Researcher: The target is cytidylate kinase from Alphaproteobacteria.

Target sequence: MKPIIITIDGEAASGKGTIAKFIKKEFNFFHIDSGMYYRKIAKIIIEKKIVLNKKKEISDFIEKYKKIDFTNNKSLRSLKISKKSSEIAKIKKIRNLINLNQKRLVKANLKKYPGFVIDGRDIGSVVFKNADIKLYINTNQKIRAKRRYKELIDRGERIIYSNVLNEIKIRDEKDKNRKYSPLIIPENAIIIDNSCNLQNTKKLIKNLIIKKLSNKSKNANKYRKK

Starting nanobody, numbered sequentially along the chain: QVQLQESGGGLVQAGGSLRVSCAASGRTSSIQSTAWFRQAPGKEREFLAAMTLSGIIKYGDSVRGRFTISRDYAKNSVDLQLDGLRPEDTAVYYCAASGAAILVKPRDLYDYWGQGTQVTVSS

In silico complex, binder last:
């Protein structure tokens, strides 16, 4: 039996992770945070001073790091790593590497979990086009900037709010204007306004997932004959 | 608990404009999004536009550029301005609302519905 796949796409600091964690907690779904893969690669590039300007350099990097062990690492949310991750997200071969690792991780865990929730920027449009439920998170740009500013301040970074807002604006344009895998609203996605209270939105998402789980259980039982 | 009432429909010449309004009564504080749909005879109900309380808006593909959704705070309504009307825009126009902050095309995700208002566009 195939598990339920849920995708969550949206802009930087839109609150995708909050909804993903809600689904994980309520349904015991396996959660993949795509942004952590980009940030992990960005950290490697920074620490080892790797240059990725030419096709050969990119190909050599891909071969050396073709299997990424997905673990939650601390210190991946700094401003420097976030900026580098945004830069490398434009590189097609790096996006392909991450997409393949995400699909591999889902396949390796198919029987362990009733479903998967993957959050990112092109998950429902490119990586899992046929997901059972596709969510897209819209959040007011000022609210996203405030969330990011608070995160950076809480980490001890010295930053000015207006600079954070400007970085959010620049990243939004980069994500929308990428030639490969631009940030778009996936076909048949449920658009969620995370600028509002989410209590009823979470209830709606929960009911959708319950319905999908019930339908898959009924179909499996239908084909079990004694 | 929540009741929706549409108004502003009527007869208009092709190329003309109308404004339809959706007023809510009852437990209106529970509404987080409002949408407009339409249904022509013999056709399925079609999504036109939706708006959340925070002002995030989505339009249906067929009406982009011609219809404008807005909130009228004086009337406490969510309005749809219909410009450049054509005979094929003739339909019953329905208001819908959800307690969730969603902007979606599937009508089964909206909790509350109005009775509809007729818009007729003559050639």
């Amino acid at each position: 039996m195939k598990p339920i796949i849920i995708t969550i796409d949206g802009e930087a600091a839109s609150g995708k992770g909050t909804i993903a964690k809600f689904i994980k907690k309520e349904f015991n779904f396996f959660h993949i945070d795509s942004g952590m893969y980009y940030r992990k690669i960005a950290k490697i590039i920074i620490e080892k001073k790797i240059v990725l300007n030419k096709k050969k350099e990119i190909s050599d990097f891909i071969e050396k790091y073709k299997k990424i062990d997905f673990t939650n690492n601390k210190s991946l949310r700094s401003l420097k790593i976030s900026k580098k991750s945004s830069e490398i997200a434009k590189i097609k071969k790096i996006r392909n590497l991450i997409n393949l690792n995400q699909k591999r991780l889902v396949k390796a865990n198919l029987k362990k979990y009733p479903g998967f929730v993957i959050d990112g920027r092109d998950i429902g449009s490119v990586v899992f086009k046929n997901a059972d439920i596709k969510l897209y998170i819209n959040t007011n740009q000022k609210i996203r900037a405030k969330r990011r500013y608070k995160e950076l301040i809480d980490r001890g970074e010295r930053i000015i709010y207006s600079n954070v807002l400007n970085e959010i604006k620049i990243r939004d344009e980069k994500d929308k204007n990428r030639k490969y895998s631009p940030l778009i609203i996936p076909e048949n996605a449920i658009i969620i306004d995370n600028s509002c209270n989410l209590q009823n939105t979470k209830k709606l998402i929960k009911n959708l997932i319950i319905k999908k789980l019930s339908n898959k259980s009924k179909n499996a039982n239908k084909y079990r004959k004694k | 608990q929540v009741q929706l009432q549409e108004s502003g429909g009527g007869l208009v010449q092709a190329g003309g404009s109308l404004r339809v309004s959706c007023a809510a009564s009852g437990r209106t504080s529970s509404i987080q999004s409002t949408a407009w749909f339409r249904q022509a005879p013999g056709k399925e109900r079609e999504f036109l536009a939706a708006m959340t309380l925070s002002g995030i808006i989505k339009y249906g593909d067929s009406v982009r550029g011609r219809f404008t959704i807005s909130r009228d705070y004086a009337k406490n309504s969510v309005d749809l301005q219909l410009d450049g009307l054509r005979p094929e825009d003739t339909a019953v126009y329905y208001c819908a609302a959800s307690g969730a902050a969603i902007l979606v095309k599937p009508r089964d995700l909206y909790d509350y519905w109005g009775q509809g208002t007729q818009v007729t566009v003559s050639s």

Nothing here is measured in a lab: both the structures and the effects of edits are computed predictions.

Does a candidate with G99P and L103V, both in CDR3, retain, exceed or fall short of the starting design's binding?

Modeller: It is predicted to retain it, so the starting design remains the parent sequence. Binder Gly99 makes a backbone hydrogen bond to target Asn200, whereas proline rests against that residue. Valine at 103 keeps leucine's packing and backbone pairing with target Ile191, while binder Leu109 loses contact with target Ile190.

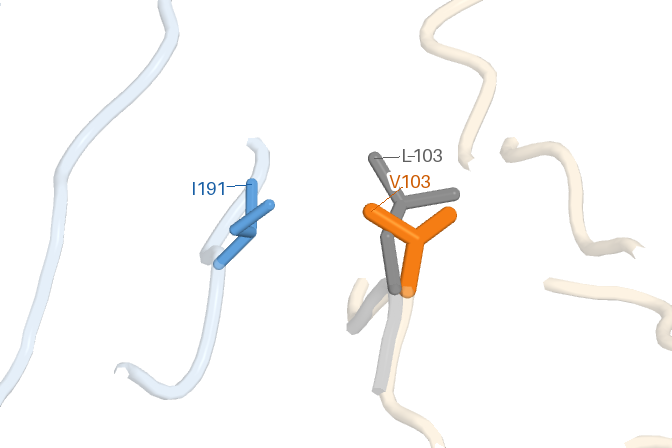
L103V beside target Ile191, with the old side chain in gray, the new one in orange and the target in blue. Each close-up shows one of several predicted models, with close polar atoms joined by dashes; the description keeps to bonds found in a majority of the models.

Researcher: Do I102S and L109P in CDR3 leave affinity intact?

Modeller: No, predicted affinity drops sharply. In the parent sequence, Ile102 lies against target Leu204, and binder Leu109 against target Ile190. The candidate cannot be placed reliably on the target. Serine may be too small and polar for that hydrophobic surface, and proline may distort the loop, but their effects cannot be separated.

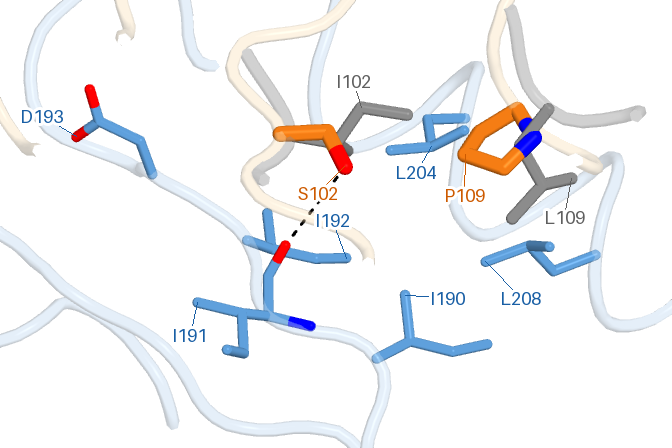
I102S and L109P with target Ile190, Ile192, Leu204 and Leu208.

Researcher: Suppose someone swaps in S54N in CDR2 and G99R in CDR3. Is that an upgrade?

Modeller: No, a predicted downgrade. Binder Ser54 hydrogen-bonds to target Asp193, and the binder's Gly99 backbone to target Asn200. With the edits, the binding arrangement becomes uncertain. Asparagine might misplace the hydrogen-bond donor, or the long arginine might be hard to accommodate.

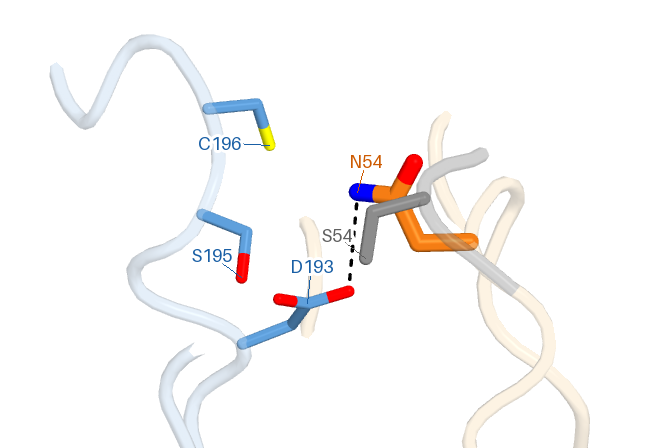
S54N near target Asp193, Ser195 and Cys196.

Researcher: Where does T52W, in CDR2, stand relative to the parent sequence?

Modeller: Far behind in predicted binding. Binder Thr52 both touches target Asp193 and hydrogen-bonds to it, a natural role for a small hydroxyl side chain beside a carboxylate. The tryptophan candidate yields no dependable complex. Since this edit stands alone, the position clearly matters, probably because a large ring cannot reproduce that compact polar fit.

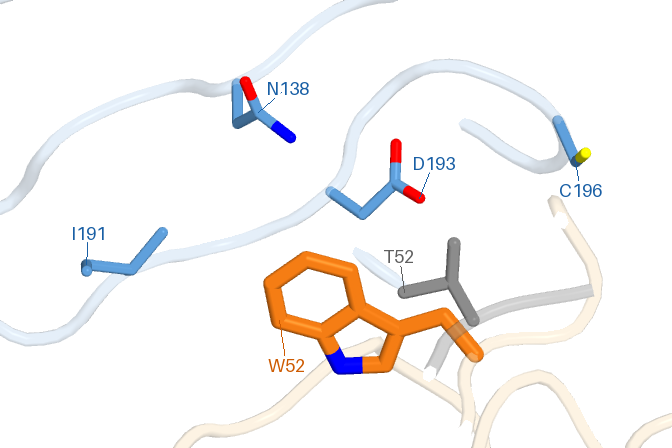
T52W among target Asn138, Ile191, Asp193 and Cys196.

Researcher: Is complex formation favoured or disfavoured by T52H together with the CDR3 edits A100F and L103A?

Modeller: Strongly disfavoured in the prediction, with no trustworthy placement. Besides replacing the threonine that bonds to target Asp193, this puts a ring where binder Ala100 nestles against target Asn200, Thr201 and Leu204. It also trims the leucine covering target Ile191. Crowding, a lost hydrogen bond and reduced packing could each contribute.

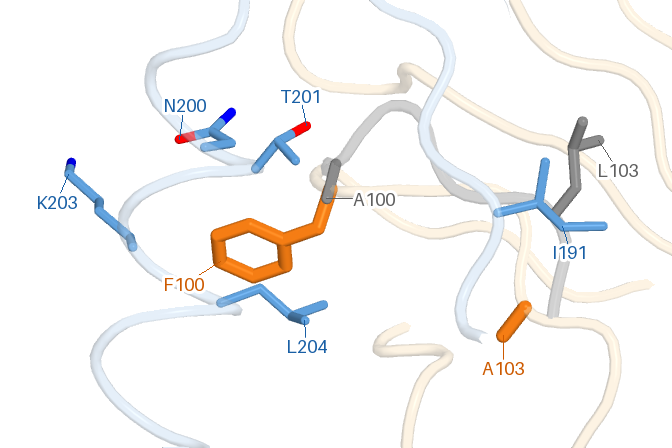
A100F and L103A, laid onto the parent sequence's pose, with target Ile191, Asn200, Thr201 and Leu204.

Researcher: Does the I56L candidate, edited in CDR2, retain, exceed or fall short of the parent sequence's binding?

Modeller: It is predicted to exceed it, and becomes the parent sequence. Isoleucine and leucine both sit against target Asn138 and Asp193, so the contacts do not explain the gain. Moving the branch one carbon farther from the backbone may simply give a more comfortable fit.

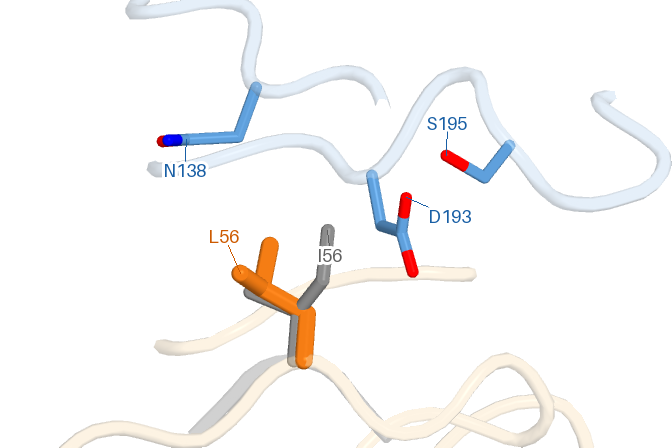
I56L beside target Asn138, Asp193 and Ser195.

Researcher: Does affinity survive S54A in CDR2 with A100T and I102L in CDR3?

Modeller: No, computed affinity falls steeply, and the new contacts cannot be read with confidence. Alanine removes the Ser54 hydroxyl that the binder offers target Asp193. Threonine adds a branch where binder Ala100 meets target Thr201 and Leu204. Binder Ile102 only grazes the target in this parent sequence, but its replacement may still share the blame.

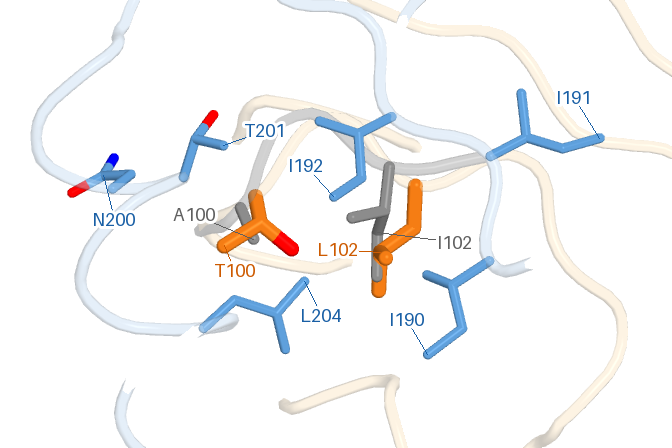
A100T and I102L with target Ile190, Ile192, Thr201 and Leu204.

Researcher: Would swapping in P106L, in CDR3, be an upgrade?

Modeller: No, the prediction is more of a wash. Neither proline nor leucine holds a consistent contact with the target, so the added hydrophobic surface apparently finds no partner. The parent sequence keeps Pro106.

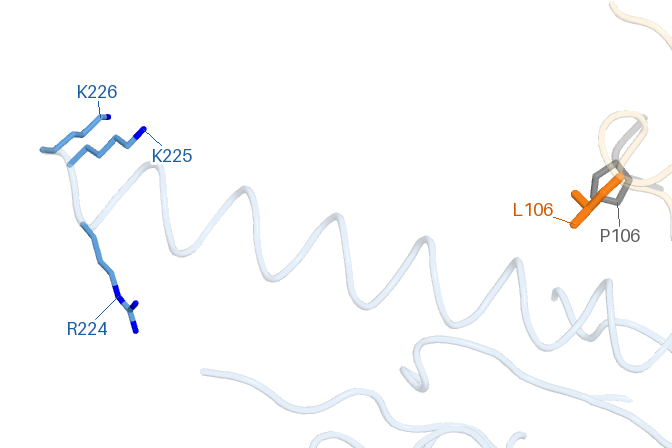
P106L with target Arg224, Lys225 and Lys226.

Researcher: Where does a candidate with K58Y in CDR2 and L103M in CDR3 stand?

Modeller: Ahead of the parent sequence in modelled binding, and both edits carry forward. Binder Lys58 leans on target Ile191, while tyrosine also reaches target Ile185, its broad ring plausibly suiting these hydrophobic side chains. Methionine at 103 preserves the packing and backbone bond with target Ile191. Elsewhere, binder Ala100 gains contact with target Asn200, and binder Ile102 with target Ile190. The credit belongs to the pair.

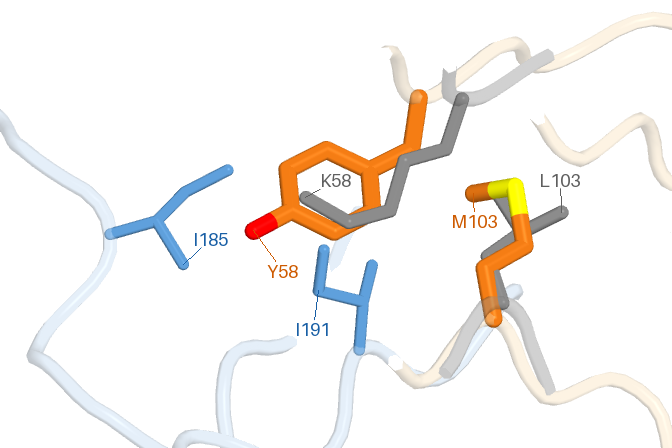
K58Y and L103M beside target Ile185 and Ile191.

Researcher: Does Q32L, in CDR1, favour or disfavour the complex?

Modeller: Neither; predicted formation is essentially unaffected, and the parent sequence stays. Glutamine and leucine both merely brush target Cys196 and Asn197, probably too lightly for the change in polarity to matter.

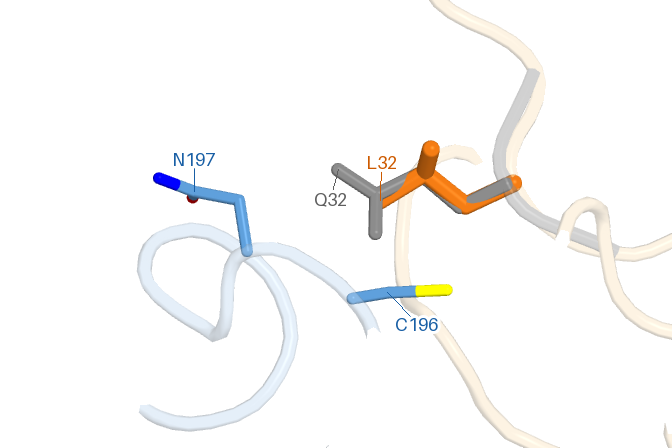
Q32L near target Cys196 and Asn197.

Researcher: With S98T, G99P and V104T, all in CDR3, does binding match, exceed or fall short of the parent sequence's?

Modeller: Predicted binding exceeds it, making this the new parent sequence. Threonine at 104 has roughly valine's shape and still sits on target Ile190, but adds a hydrogen bond to the backbone of target Ala189. Binder Pro99 keeps glycine's backbone bond to target Asn200 and also packs against it. Binder position 98 has no stable contact before or after, and binder Ala100 loses its contact with target Asn200. The added bond is an attractive explanation, though no edit is isolated.

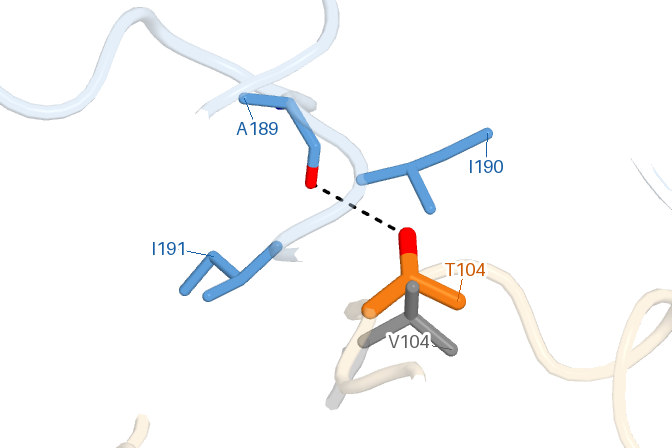
V104T beside target Ala189, Ile190 and Ile191.

Researcher: Do Q32N in CDR1 and A101H and T104V in CDR3 leave affinity intact?

Modeller: No, affinity is expected to drop. Returning to valine at 104 keeps the contact with target Ile190 but removes the bond to target Ala189. Histidine at 101 retains alanine's backbone bonds to target Asp193 and Thr201 and its contact with target Cys196. Binder Asn32 only skims target Asn200. This fits a useful hydroxyl at 104, although the other edits may also cost something.

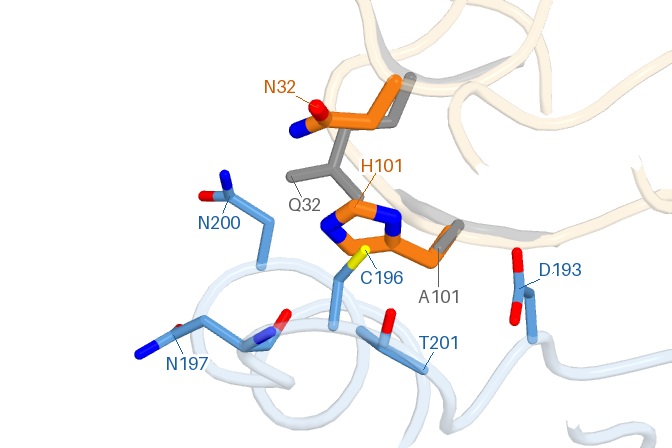
A101H and Q32N with target Asp193, Cys196, Asn200 and Thr201.

Researcher: Suppose M103F goes into CDR3 alone. Is that an upgrade?

Modeller: No, a computed downgrade. Phenylalanine keeps methionine's backbone pairing and packing with target Ile191, but the neighbouring binder Thr104 loses its bond to target Ala189. The rigid ring may nudge this stretch of loop out of position, where flexible methionine can adapt.

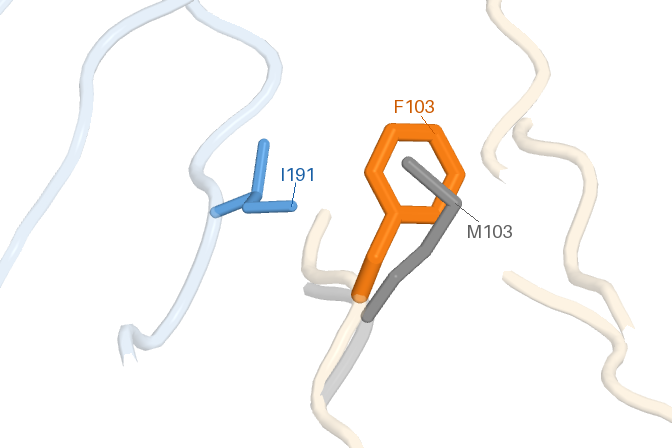
M103F beside target Ile191.

Researcher: Where do T52I in CDR2 and A101S and I102V in CDR3 leave the binder relative to the parent sequence?

Modeller: Behind it, by prediction. Isoleucine at 52 touches target Asp193 but cannot make threonine's hydrogen bond. Serine at 101 keeps the backbone bonds and loses contact with target Cys196. Valine at 102 stays on target Ile190, trading target Leu204 for Ile192 and Thr201.

Elsewhere, binder Tyr58 leaves target Ile185, and the bond to target Ala189 disappears. Binder Asp108 gains a salt bridge with target Lys211, and binder Ala100 regains target Asn200, but these additions apparently do not cover the losses.

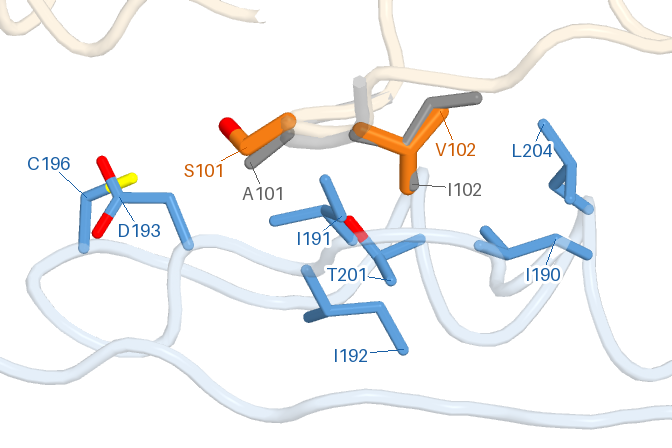
A101S and I102V with target Ile190, Ile192, Asp193, Cys196, Thr201 and Leu204.

Researcher: Is complex formation favoured or disfavoured by Q32L in CDR1 with T104L and L109R in CDR3?

Modeller: It is predicted to be heavily disfavoured, and no convincing bound arrangement emerges. In the parent sequence, Leu109 covers a hydrophobic patch of target Ile190, Leu204 and Leu208, an unlikely home for arginine's charge. Leucine at 104 also lacks the hydroxyl that reaches target Ala189. Q32L alone makes little difference in an earlier candidate, so suspicion falls on the CDR3 edits.

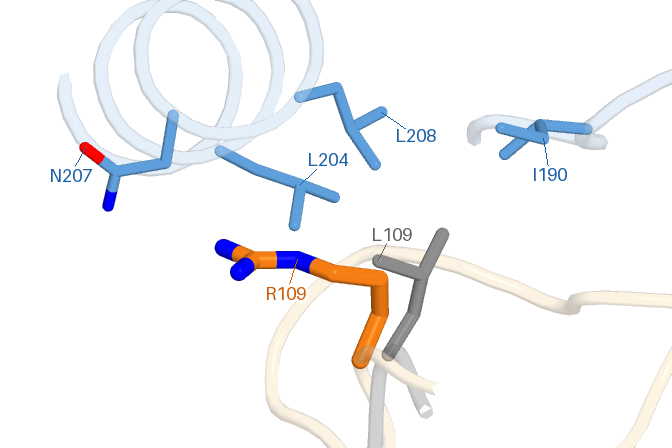
L109R with target Ile190, Leu204, Asn207 and Leu208.

Researcher: Does a candidate with A100T and A101L in CDR3 retain, exceed or fall short of the parent sequence's binding?

Modeller: It falls far short in the prediction. Threonine at 100 still meets target Leu204. Leucine at 101 keeps the backbone pairing with target Asp193 and now presses on it, but loses target Cys196 and the bond to target Thr201. Binder Pro99, Thr104 and Leu109 also lose their packing against target Asn200, Ile190 and Leu208, respectively. The larger side chains may prop the loop away from the surface.

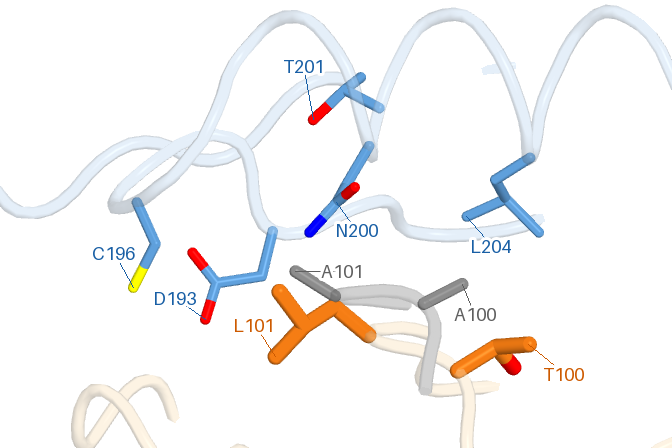
A100T and A101L with target Asp193, Cys196, Thr201 and Leu204.

Researcher: Do L56R in CDR2 and P99A in CDR3 leave affinity intact?

Modeller: Yes, predicted affinity is intact, though with no clear gain the parent sequence stays. Arginine keeps leucine's contacts with target Asn138 and Asp193 and adds a hydrogen bond to the former. Alanine preserves proline's backbone bond and packing with target Asn200. An extra hydrogen bond need not help, perhaps because both partners give up bonds to water to make it.

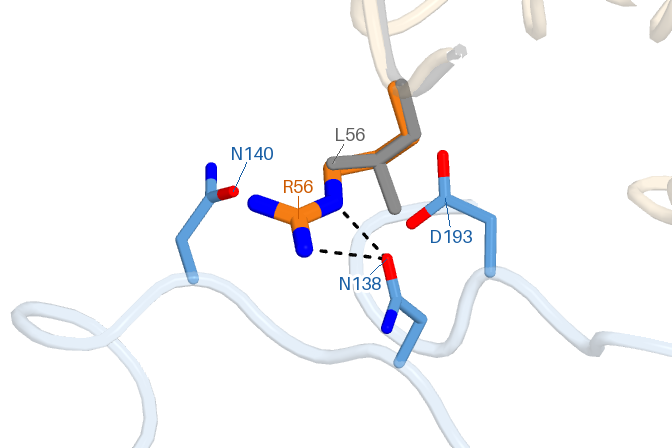
L56R beside target Asn138, Asn140 and Asp193.

Researcher: Which design is best overall?

Modeller: The one carrying I56L, K58Y, S98T, G99P, L103M and V104T. Its predicted binding is far better than the starting design's, and its interface is modelled with confidence.

Final sequence: QVQLQESGGGLVQAGGSLRVSCAASGRTSSIQSTAWFRQAPGKEREFLAAMTLSGLIYYGDSVRGRFTISRDYAKNSVDLQLDGLRPEDTAVYYCAATPAAIMTKPRDLYDYWGQGTQVTVSS

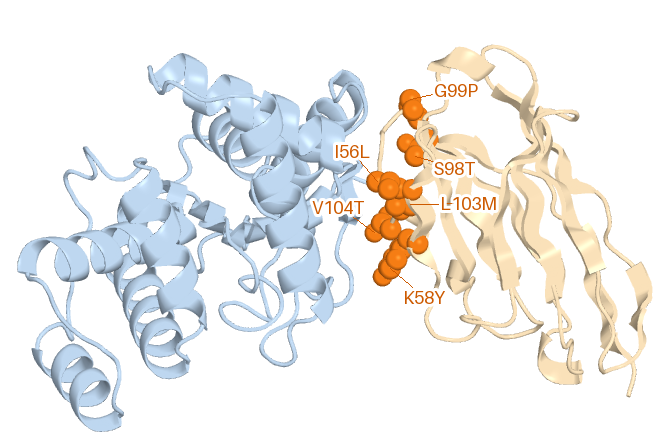
The whole final complex, with the target in pale blue, the binder in pale orange and side chains that differ from the start as orange spheres.

Researcher: What does this target want from a binder?

Modeller: The predictions favour a CDR3 that pairs with a target strand while covering the hydrophobic surface between that strand and a helix. Binder Ala101 and Met103 supply backbone bonds to target Asp193 and Ile191. Hydrophobic Ile102 and Leu109 of the binder together cover target Ile190, Leu204 and Leu208. Small alanines suit binder positions 100 and 101, and threonine at 104 combines packing with a bond to target Ala189.

In CDR2, they favour small hydroxyl side chains at 52 and 54 facing target Asp193, leucine over isoleucine at 56, and tyrosine at 58 against target Ile185 and Ile191. Binder positions 32 and 106 tolerate leucine, and 99 accommodates glycine, proline or alanine.

The clearest things to avoid in the binder are tryptophan at 52 and phenylalanine at 103, each unfavourable on its own. With less certainty, because the edits come in groups, the predictions also argue against enlarging 100 and 101, removing the hydroxyls at 52, 54 or 104, and putting serine at 102 or proline or arginine at 109.